# Side-chain replacements in a minibinder for a bdelloid F-box protein

The target was an F-box domain-containing protein from Bdelloidea.

Target sequence: MENSCIQLNDLPDEILMIIFKKLTNMAVLYSLMDVNKRLNKIVHDTAFTNRLTLYASTTDGFIVPLPDYILDRFCLHILPKIYHKVKCLNLESVSIKRILLATNYPNLTGLALYNVQDGIVLDLLTGKIFYFDSSNHRYIKGISQLELFE

Starting binder sequence: MTVEEVGFNLMMRMHENPGAADAFIRYLERLAVAILNGTDDDFDAEAPISPDNKGAVDAYAREWRRRNQ

Co-folded model of the target and the binder:
Amino acid sequence: MENSCIQLNDLPDEILMIIFKKLTNMAVLYSLMDVNKRLNKIVHDTAFTNRLTLYASTTDGFIVPLPDYILDRFCLHILPKIYHKVKCLNLESVSIKRILLATNYPNLTGLALYNVQDGIVLDLLTGKIFYFDSSNHRYIKGISQLELFE
Amino acid sequence: MTVEEVGFNLMMRMHENPGAADAFIRYLERLAVAILNGTDDDFDAEAPISPDNKGAVDAYAREWRRRNQ
Repeated sequence: MENSCIQLNDLPDEILMIIFKKLTNMAVLYSLMDVNKRLNKIVHDTAFTNRLTLYASTTDGFIVPLPDYILDRFCLHILPKIYHKVKCLNLESVSIKRILLATNYPNLTGLALYNVQDGIVLDLLTGKIFYFDSSNHRYIKGISQLELFE
Repeated sequence: MTVEEVGFNLMMRMHENPGAADAFIRYLERLAVAILNGTDDDFDAEAPISPDNKGAVDAYAREWRRRNQ
């Protein structure tokens, strides 16, 4: 008798959420979005969409951009589908503009920026990265936590 | 492997191998069994797709730095 009598489709949603929480939100969204209707509903839950860290980190703590093919899927497909649920973004300097311009984020309240250059901070503060009303425009108004690192 | 390394390795393998989605689902099923049996603390990421690719993030970061100099 083979070992794996358990199929994901047979498990309750609550169990699937426990399983998926063993992975990062980024990996859950990237790997499971659009696999099927049920999994798509589960990964759209705020547990996986509220806080996204969109960079790679080495074992000794260096932060580097995600590969372009991962960024492509996030910026063109994933983020446009969950944008209204994203409340916090942890981003690194190379991909900041691409991610923030991929869609609007009407409920974004937290933004952590790593390895940022002064020019990028100035662009954010001066609205060059689309700082408008949430109802009709690209928008990052209402950020209550802006953290700058390194 | 850290959870970040597992996730990054998973995303890279999903891109590199068209059959990786089925292998990933089976990995999750084995993880589910481990969770239900209370053995998930010892569930090592012997990746169901291929041998553990420990250091994949570091190798990617090294290559990224090389290309961006």

All structures and outcomes described here were predicted by computer, and none was checked by experiment.

## The target's Thr59, Ser31 and Thr24 surfaces

The first mutant, Asp58Tyr, altered a residue in binder helix 3 that lay against target Thr59 and hydrogen-bonded to both its side chain and its backbone. Predicted affinity fell far below that of the running best, at this point the starting design. Tyrosine still touched Thr59 but formed neither hydrogen bond, and contacts shifted as far away as binder helix 1. A bulky, neutral ring was probably a poor substitute for a carboxylate at this polar site.

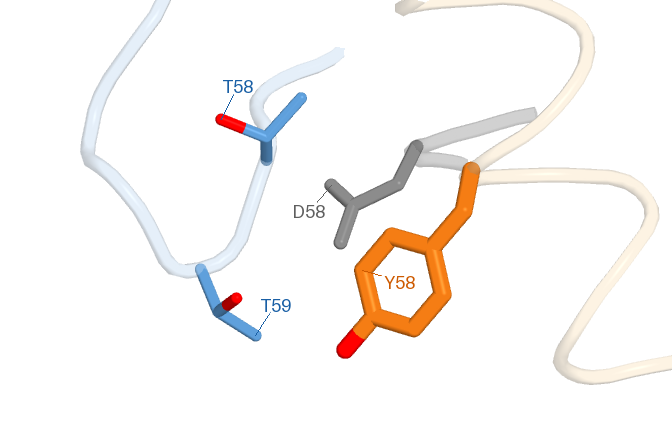
Asp58Tyr beside target Thr58 and Thr59, with the old side chain in gray, the new one in orange and target residues in blue. These views use one predicted model apiece and draw its polar contacts as dashes; some don't hold up in repeat predictions, and the text doesn't count them.

Phe24Tyr added a hydroxyl to a ring in binder helix 2 that rested on target Leu23, Ser31 and Leu32. This mutant was expected to bind more weakly than the running best. Tyrosine kept Ser31 and Leu32 but lost Leu23. Burying a hydroxyl is costly unless it finds a hydrogen-bonding partner, and this one found none on the target, which may explain the decline.

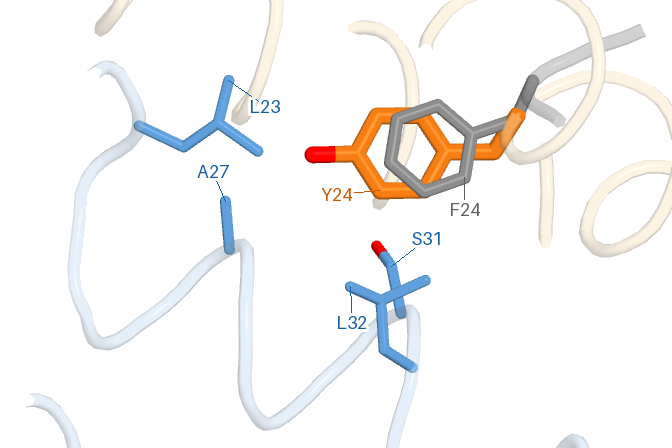
Phe24Tyr among target Leu23, Ala27, Ser31 and Leu32.

Glu4Asn replaced a residue in binder helix 1 that only grazed target Thr24. In the model, the mutant engaged the target less strongly than the running best did. Asparagine grazed Thr24 just as lightly, so the contacts offered little explanation. Losing a negative charge that suits the beginning of a helix may have contributed.

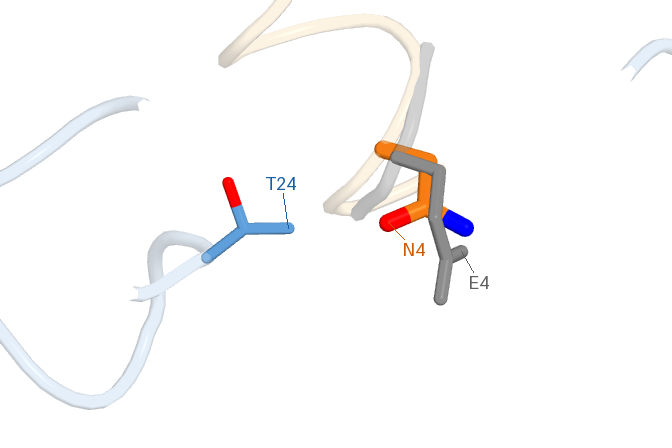
Glu4Asn next to target Thr24.

Gly7Trp put the largest side chain at a helix 1 position where the binder had scarcely reached target Ala27. Predicted affinity was diminished relative to the running best. Tryptophan did contact target Met26, Ala27 and Tyr30 and hydrogen-bonded to Ser31, but binder Met11 lost Met26 and Ala27, and binder Val3 lost Thr24. The ring seemed to win its contacts by displacing those of its neighbors.

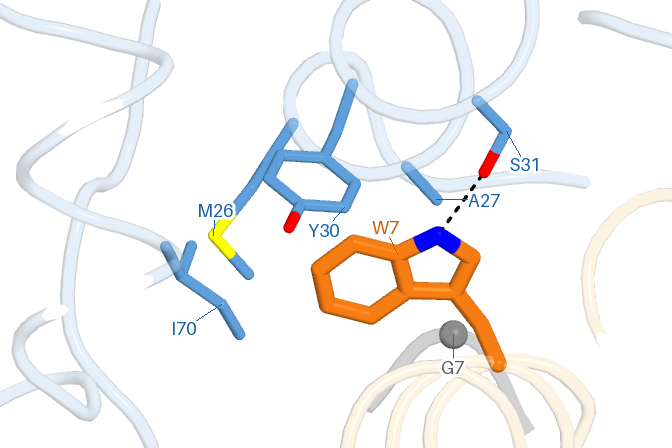
Gly7Trp with target Met26, Ala27, Tyr30, Ser31 and Ile70.

## The contact faces of binder helices 2 and 3

Tyr60Ile changed a helix 3 residue that covered target Val64, Pro65 and Pro67 and hydrogen-bonded to the Pro65 backbone. Far weaker binding than the running best was forecast, and the binder could no longer be placed reliably on the target. Prolines pack well against flat aromatic rings, and the shorter, branched isoleucine probably could not span the same surface.

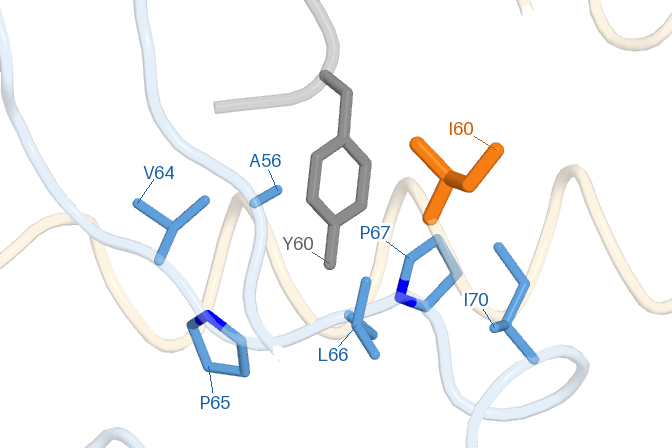
Tyr60Ile, laid onto the earlier design's pose, with target Ala56, Val64, Pro65, Leu66, Pro67 and Ile70.

The next mutant combined two replacements, Ile35Lys + Ala61Leu. In binder helix 2, Ile35 had contacted target Ile18, Ile19 and Lys22, while in helix 3, Ala61 had touched target Val64. The pair was modelled as engaging the target far less strongly than the running best did, with no dependable binding arrangement. A lysine beside two isoleucines and another positive charge looked chemically unfavorable, but this mutant could not separate the two replacements.

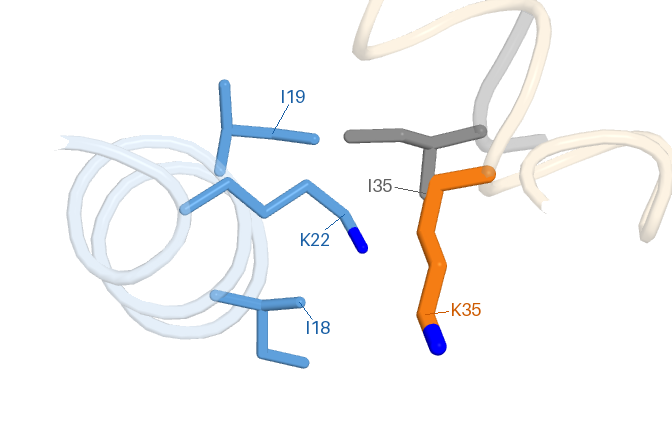
Ile35Lys near target Ile18, Ile19 and Lys22.

Phe24Ala removed the binder ring that sat on target Leu23, Ser31 and Leu32. Computed affinity dropped below that of the running best. Alanine made no lasting contact with the target. Binder Leu28 and Leu31 picked up target Leu32 and Leu23, respectively, but Leu31 gave up Ile19 and Lys22. The neighbors apparently could not fill the vacancy without sacrificing packing of their own.

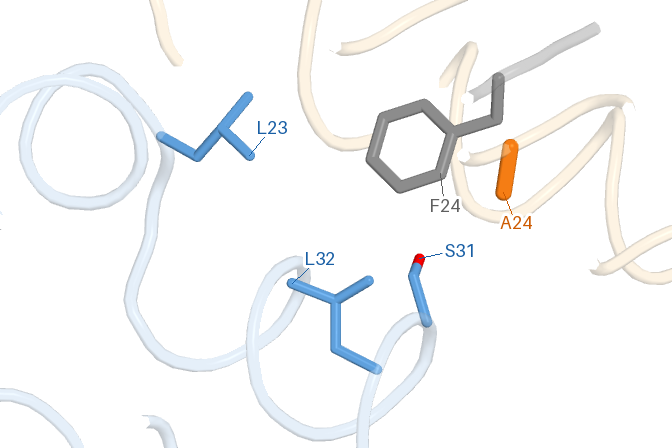
Phe24Ala with target Leu23, Ser31 and Leu32.

Ala61Leu, now on its own, enlarged the small binder side chain facing target Val64. The mutant was expected to show far weaker binding than the running best. Again no trustworthy pose emerged, so this replacement could have accounted for the double mutant's result, leaving the effect of Ile35Lys unknown. A branched, nonpolar side chain may have fitted badly beside the target's polar Ser57, Thr58 and Thr59.

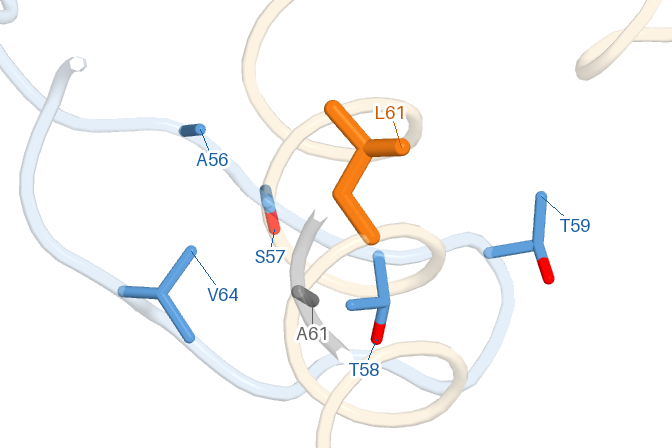
Ala61Leu, laid onto the earlier design's pose, with target Ala56, Ser57, Thr58, Thr59 and Val64.

Ala61Glu placed an acidic side chain at the same position opposite target Val64. In the prediction, this mutant engaged the target more strongly than the running best did, and it was carried forward. Glutamate kept Val64 and reached target Thr58. Helix 1 also adjusted, with binder Glu4 taking over target Leu23 and Thr24 from Val3. Size alone had therefore not been leucine's problem: glutamate could presumably lay its flexible stem against the valine while keeping its charged tip in polar surroundings.

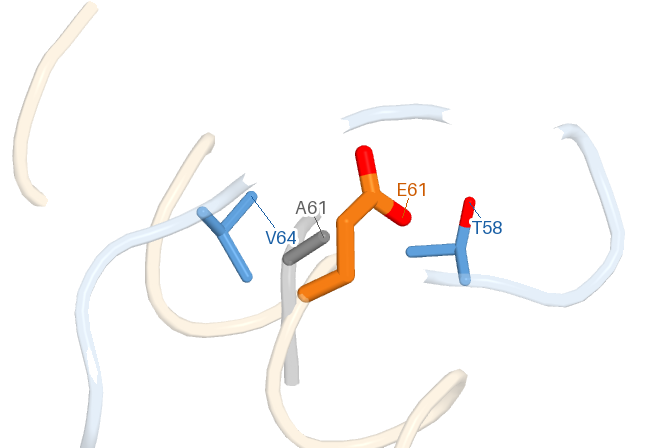
Ala61Glu beside target Thr58 and Val64.

## Nonpolar positions in binder helices 1 and 2

Val3Ser altered a residue near the start of binder helix 1 that now only brushed target Lys22 and Leu23. Predicted affinity was greatly diminished against the running best. Serine lightly touched Lys22 and Thr24, while binder Glu4 lost target Leu23, Phe8 lost Met26 and Met12 lost Pro67. A few contacts appeared elsewhere. The valine may have helped to seat the helix, although its own faint contacts did not explain so large an effect.

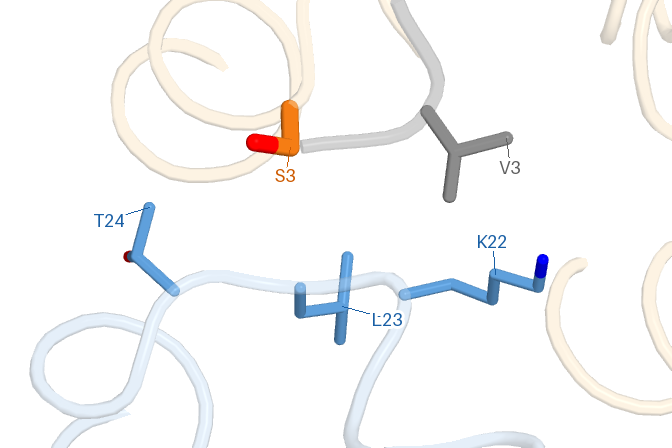
Val3Ser near target Lys22, Leu23 and Thr24.

Met12Phe + Ile35Val changed two binder helices at once. Met12 had rested on target Pro67, with a backbone hydrogen bond to Tyr69, and Ile35 had contacted target Ile18, Ile19 and Lys22. The mutant was expected to bind more strongly than the running best, and both replacements were kept. Phe12 preserved methionine's interactions and added target Ala56 and Ile70. Val35 retained only Ile18, although binder Leu31 regained Ile19, and binder Tyr60 lost its hydrogen bond to Pro65. Fuller coverage of a nonpolar patch by the ring was a plausible cause of the gain, but neither replacement was tested alone.

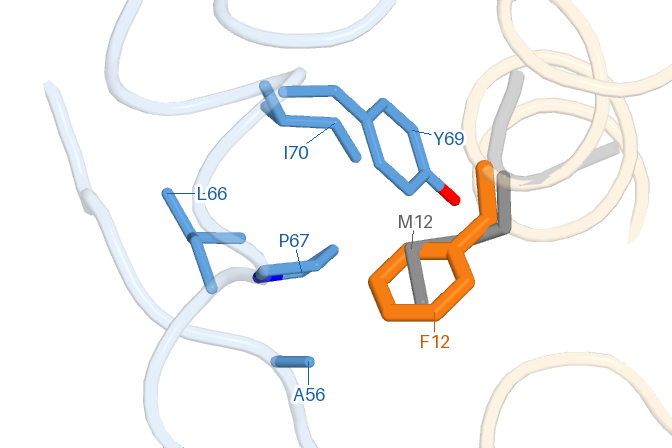
Met12Phe with target Ala56, Leu66, Pro67, Tyr69 and Ile70.

Phe24Arg introduced a positive charge where the binder's ring met target Leu23, Ser31 and Leu32. As modelled, the mutant engaged the target far less strongly than the running best did, and its position on the target became uncertain. Burying a charge between leucines was probably even more costly than adding a hydroxyl or leaving a cavity.

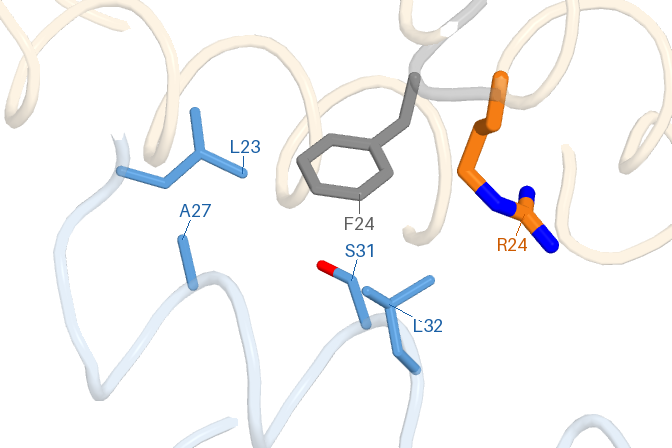
Phe24Arg, laid onto the earlier design's pose, with target Leu23, Ala27, Ser31 and Leu32.

## Acidic positions and the target's Val64 surface

Asp58Glu lengthened the binder side chain that hydrogen-bonded to target Thr59 by one methylene group. Predicted affinity remained about level with the running best, and the replacement was not adopted. Glutamate held no persistent target contact, while binder Tyr60 recovered its hydrogen bond to Pro65 amid other small exchanges. The Thr59 hydrogen bonds thus appeared dispensable here, suggesting that tyrosine's earlier penalty had come from its bulk or its lack of charge.

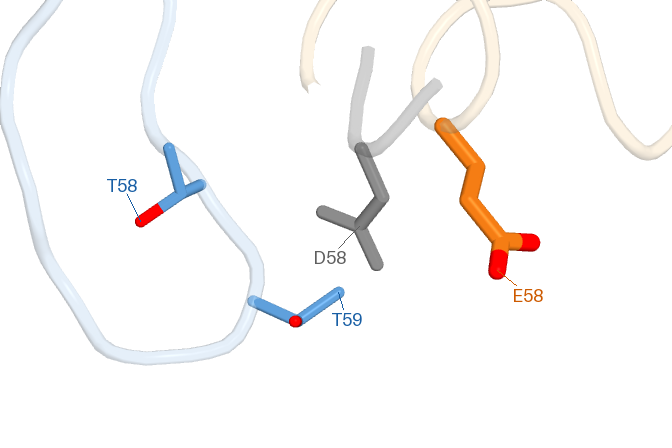
Asp58Glu beside target Thr58 and Thr59.

Asp40Glu made the same extension in a binder loop, where aspartate both lay against target Lys22 and formed a salt bridge with it. Much weaker binding than the running best was predicted. The salt bridge survived, but the close packing against Lys22 did not, and binder Val35 lost target Ile18. The longer side chain may have pushed this end of helix 2 away from the target, so preserving charge was not enough.

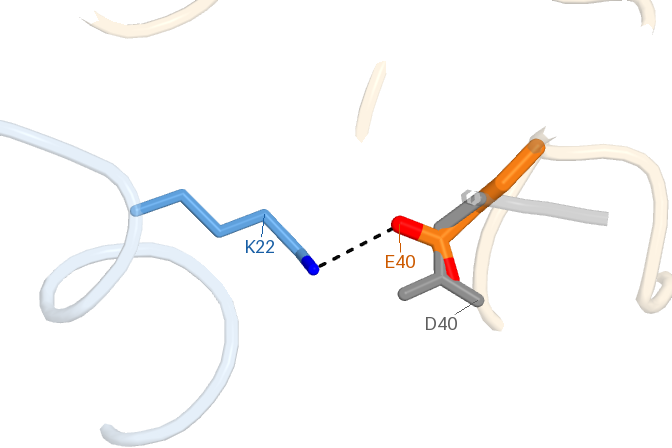
Asp40Glu facing target Lys22.

Glu61Arg reversed the charge of the helix 3 residue that contacted target Thr58 and Val64. The mutant was computed to engage the target far less strongly than the running best did. Arginine settled on no target residue, and the losses extended to binder Leu28, which left target Ile19 and Leu23. Together with the leucine result, this suggested that the site favored glutamate's particular shape and charge over mere length.

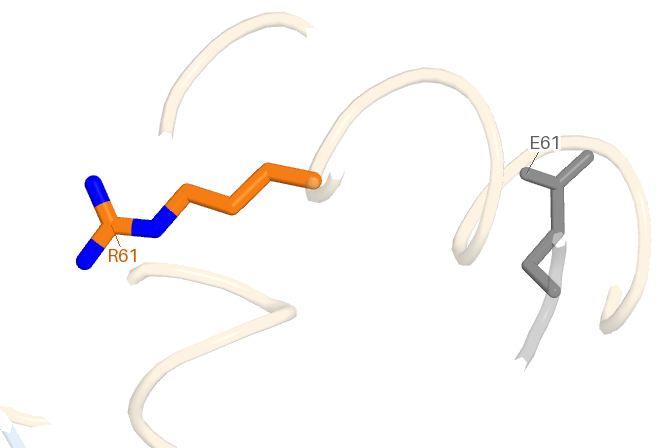
Glu61Arg, with the old binder laid onto the new pose and no target residue close enough to be drawn.

Glu16Asp shortened a residue in binder helix 1 that made only glancing contact with target Tyr69. Predicted affinity improved over the running best, and the replacement was carried forward. Aspartate had no regular target contact, and no other contacts changed, so the interface did not explain the gain. An effect on the binder's own conformation at the end of the helix was one possibility.

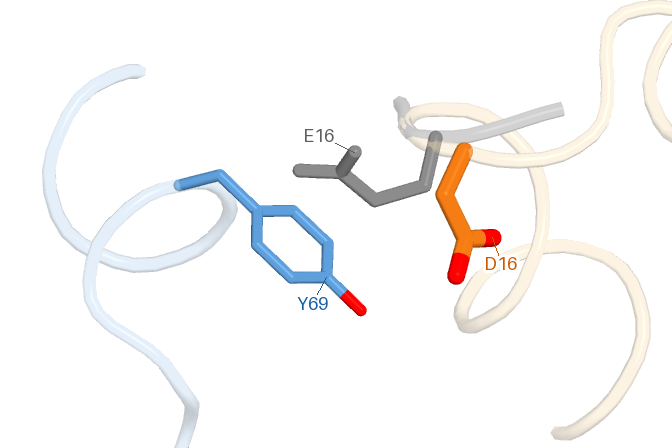
Glu16Asp near target Tyr69.

Trp64Tyr reduced the size of the ring in binder helix 3 that lay over target Val64 and Pro65. This mutant was expected to show weaker binding than the running best, so tryptophan stayed. Tyrosine touched the same two residues, but binder Leu28 lost target Leu23, Ala32 lost Leu11 and Val57 lost Thr58, despite some gains elsewhere. The broader indole ring probably covered the patch better and steadied the binder as a whole.

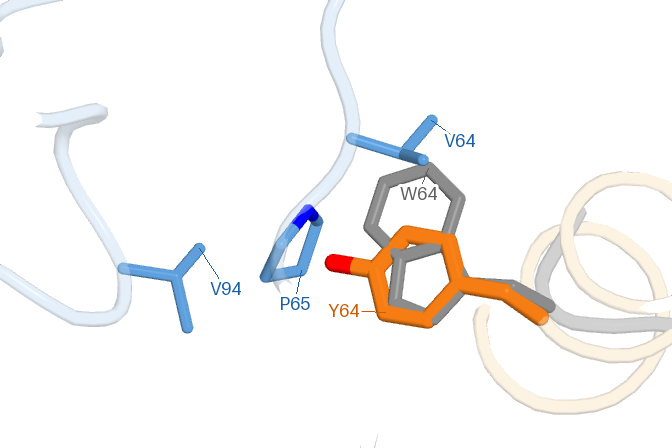
Trp64Tyr with target Val64, Pro65 and Val94.

## What the target wanted from a binder

The best design overall carried Met12Phe + Glu16Asp + Ile35Val + Ala61Glu. Its interface was modelled with confidence, and its predicted binding was far stronger than that of the starting design.

Final binder sequence: MTVEEVGFNLMFRMHDNPGAADAFIRYLERLAVAVLNGTDDDFDAEAPISPDNKGAVDAYEREWRRRNQ

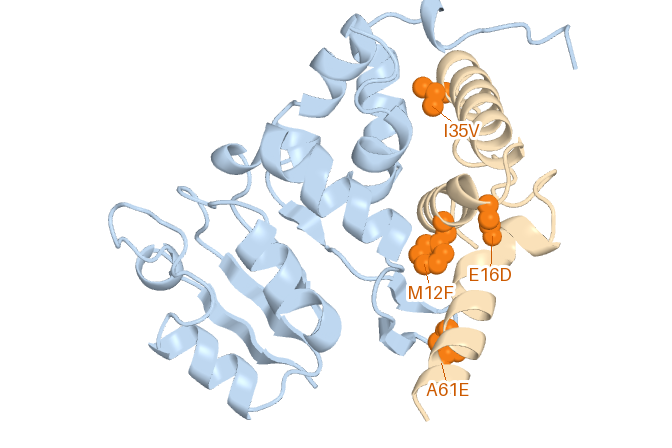
The final complex, with the target in pale blue, the binder in pale orange and the side chains that differ from the start as orange spheres.

The predictions favored a largely nonpolar interface spread over all three binder helices. In helix 1, Phe8, Met11 and Phe12 covered a target surface that included Met26, Tyr30, Ala56, Pro67 and Ile70. In helix 2, position 24 preferred phenylalanine against target Leu23 and Leu32, while the aliphatic Leu28, Leu31, Ala32 and Val35 lined the target surface around Ile18 and Ile19. Helix 3 called for large aromatic rings, Tyr60 and Trp64, over target Val64, Pro65 and Pro67.

Around these patches, the models favored acidic binder residues, often of a particular length: aspartate at 40 for target Lys22, glutamate at 61 beside target Thr58 and Val64, and either acid at 58. They also preferred Val3, Glu4 and Asp16 to the alternatives tried, for reasons the contacts left unclear.

The predictions argued against a hydroxyl, a charge or a cavity at binder position 24, smaller side chains at 60 and 64, leucine or arginine at 61, and bulky rings at 7 and 58. They favored added contacts only where the surrounding packing was largely preserved.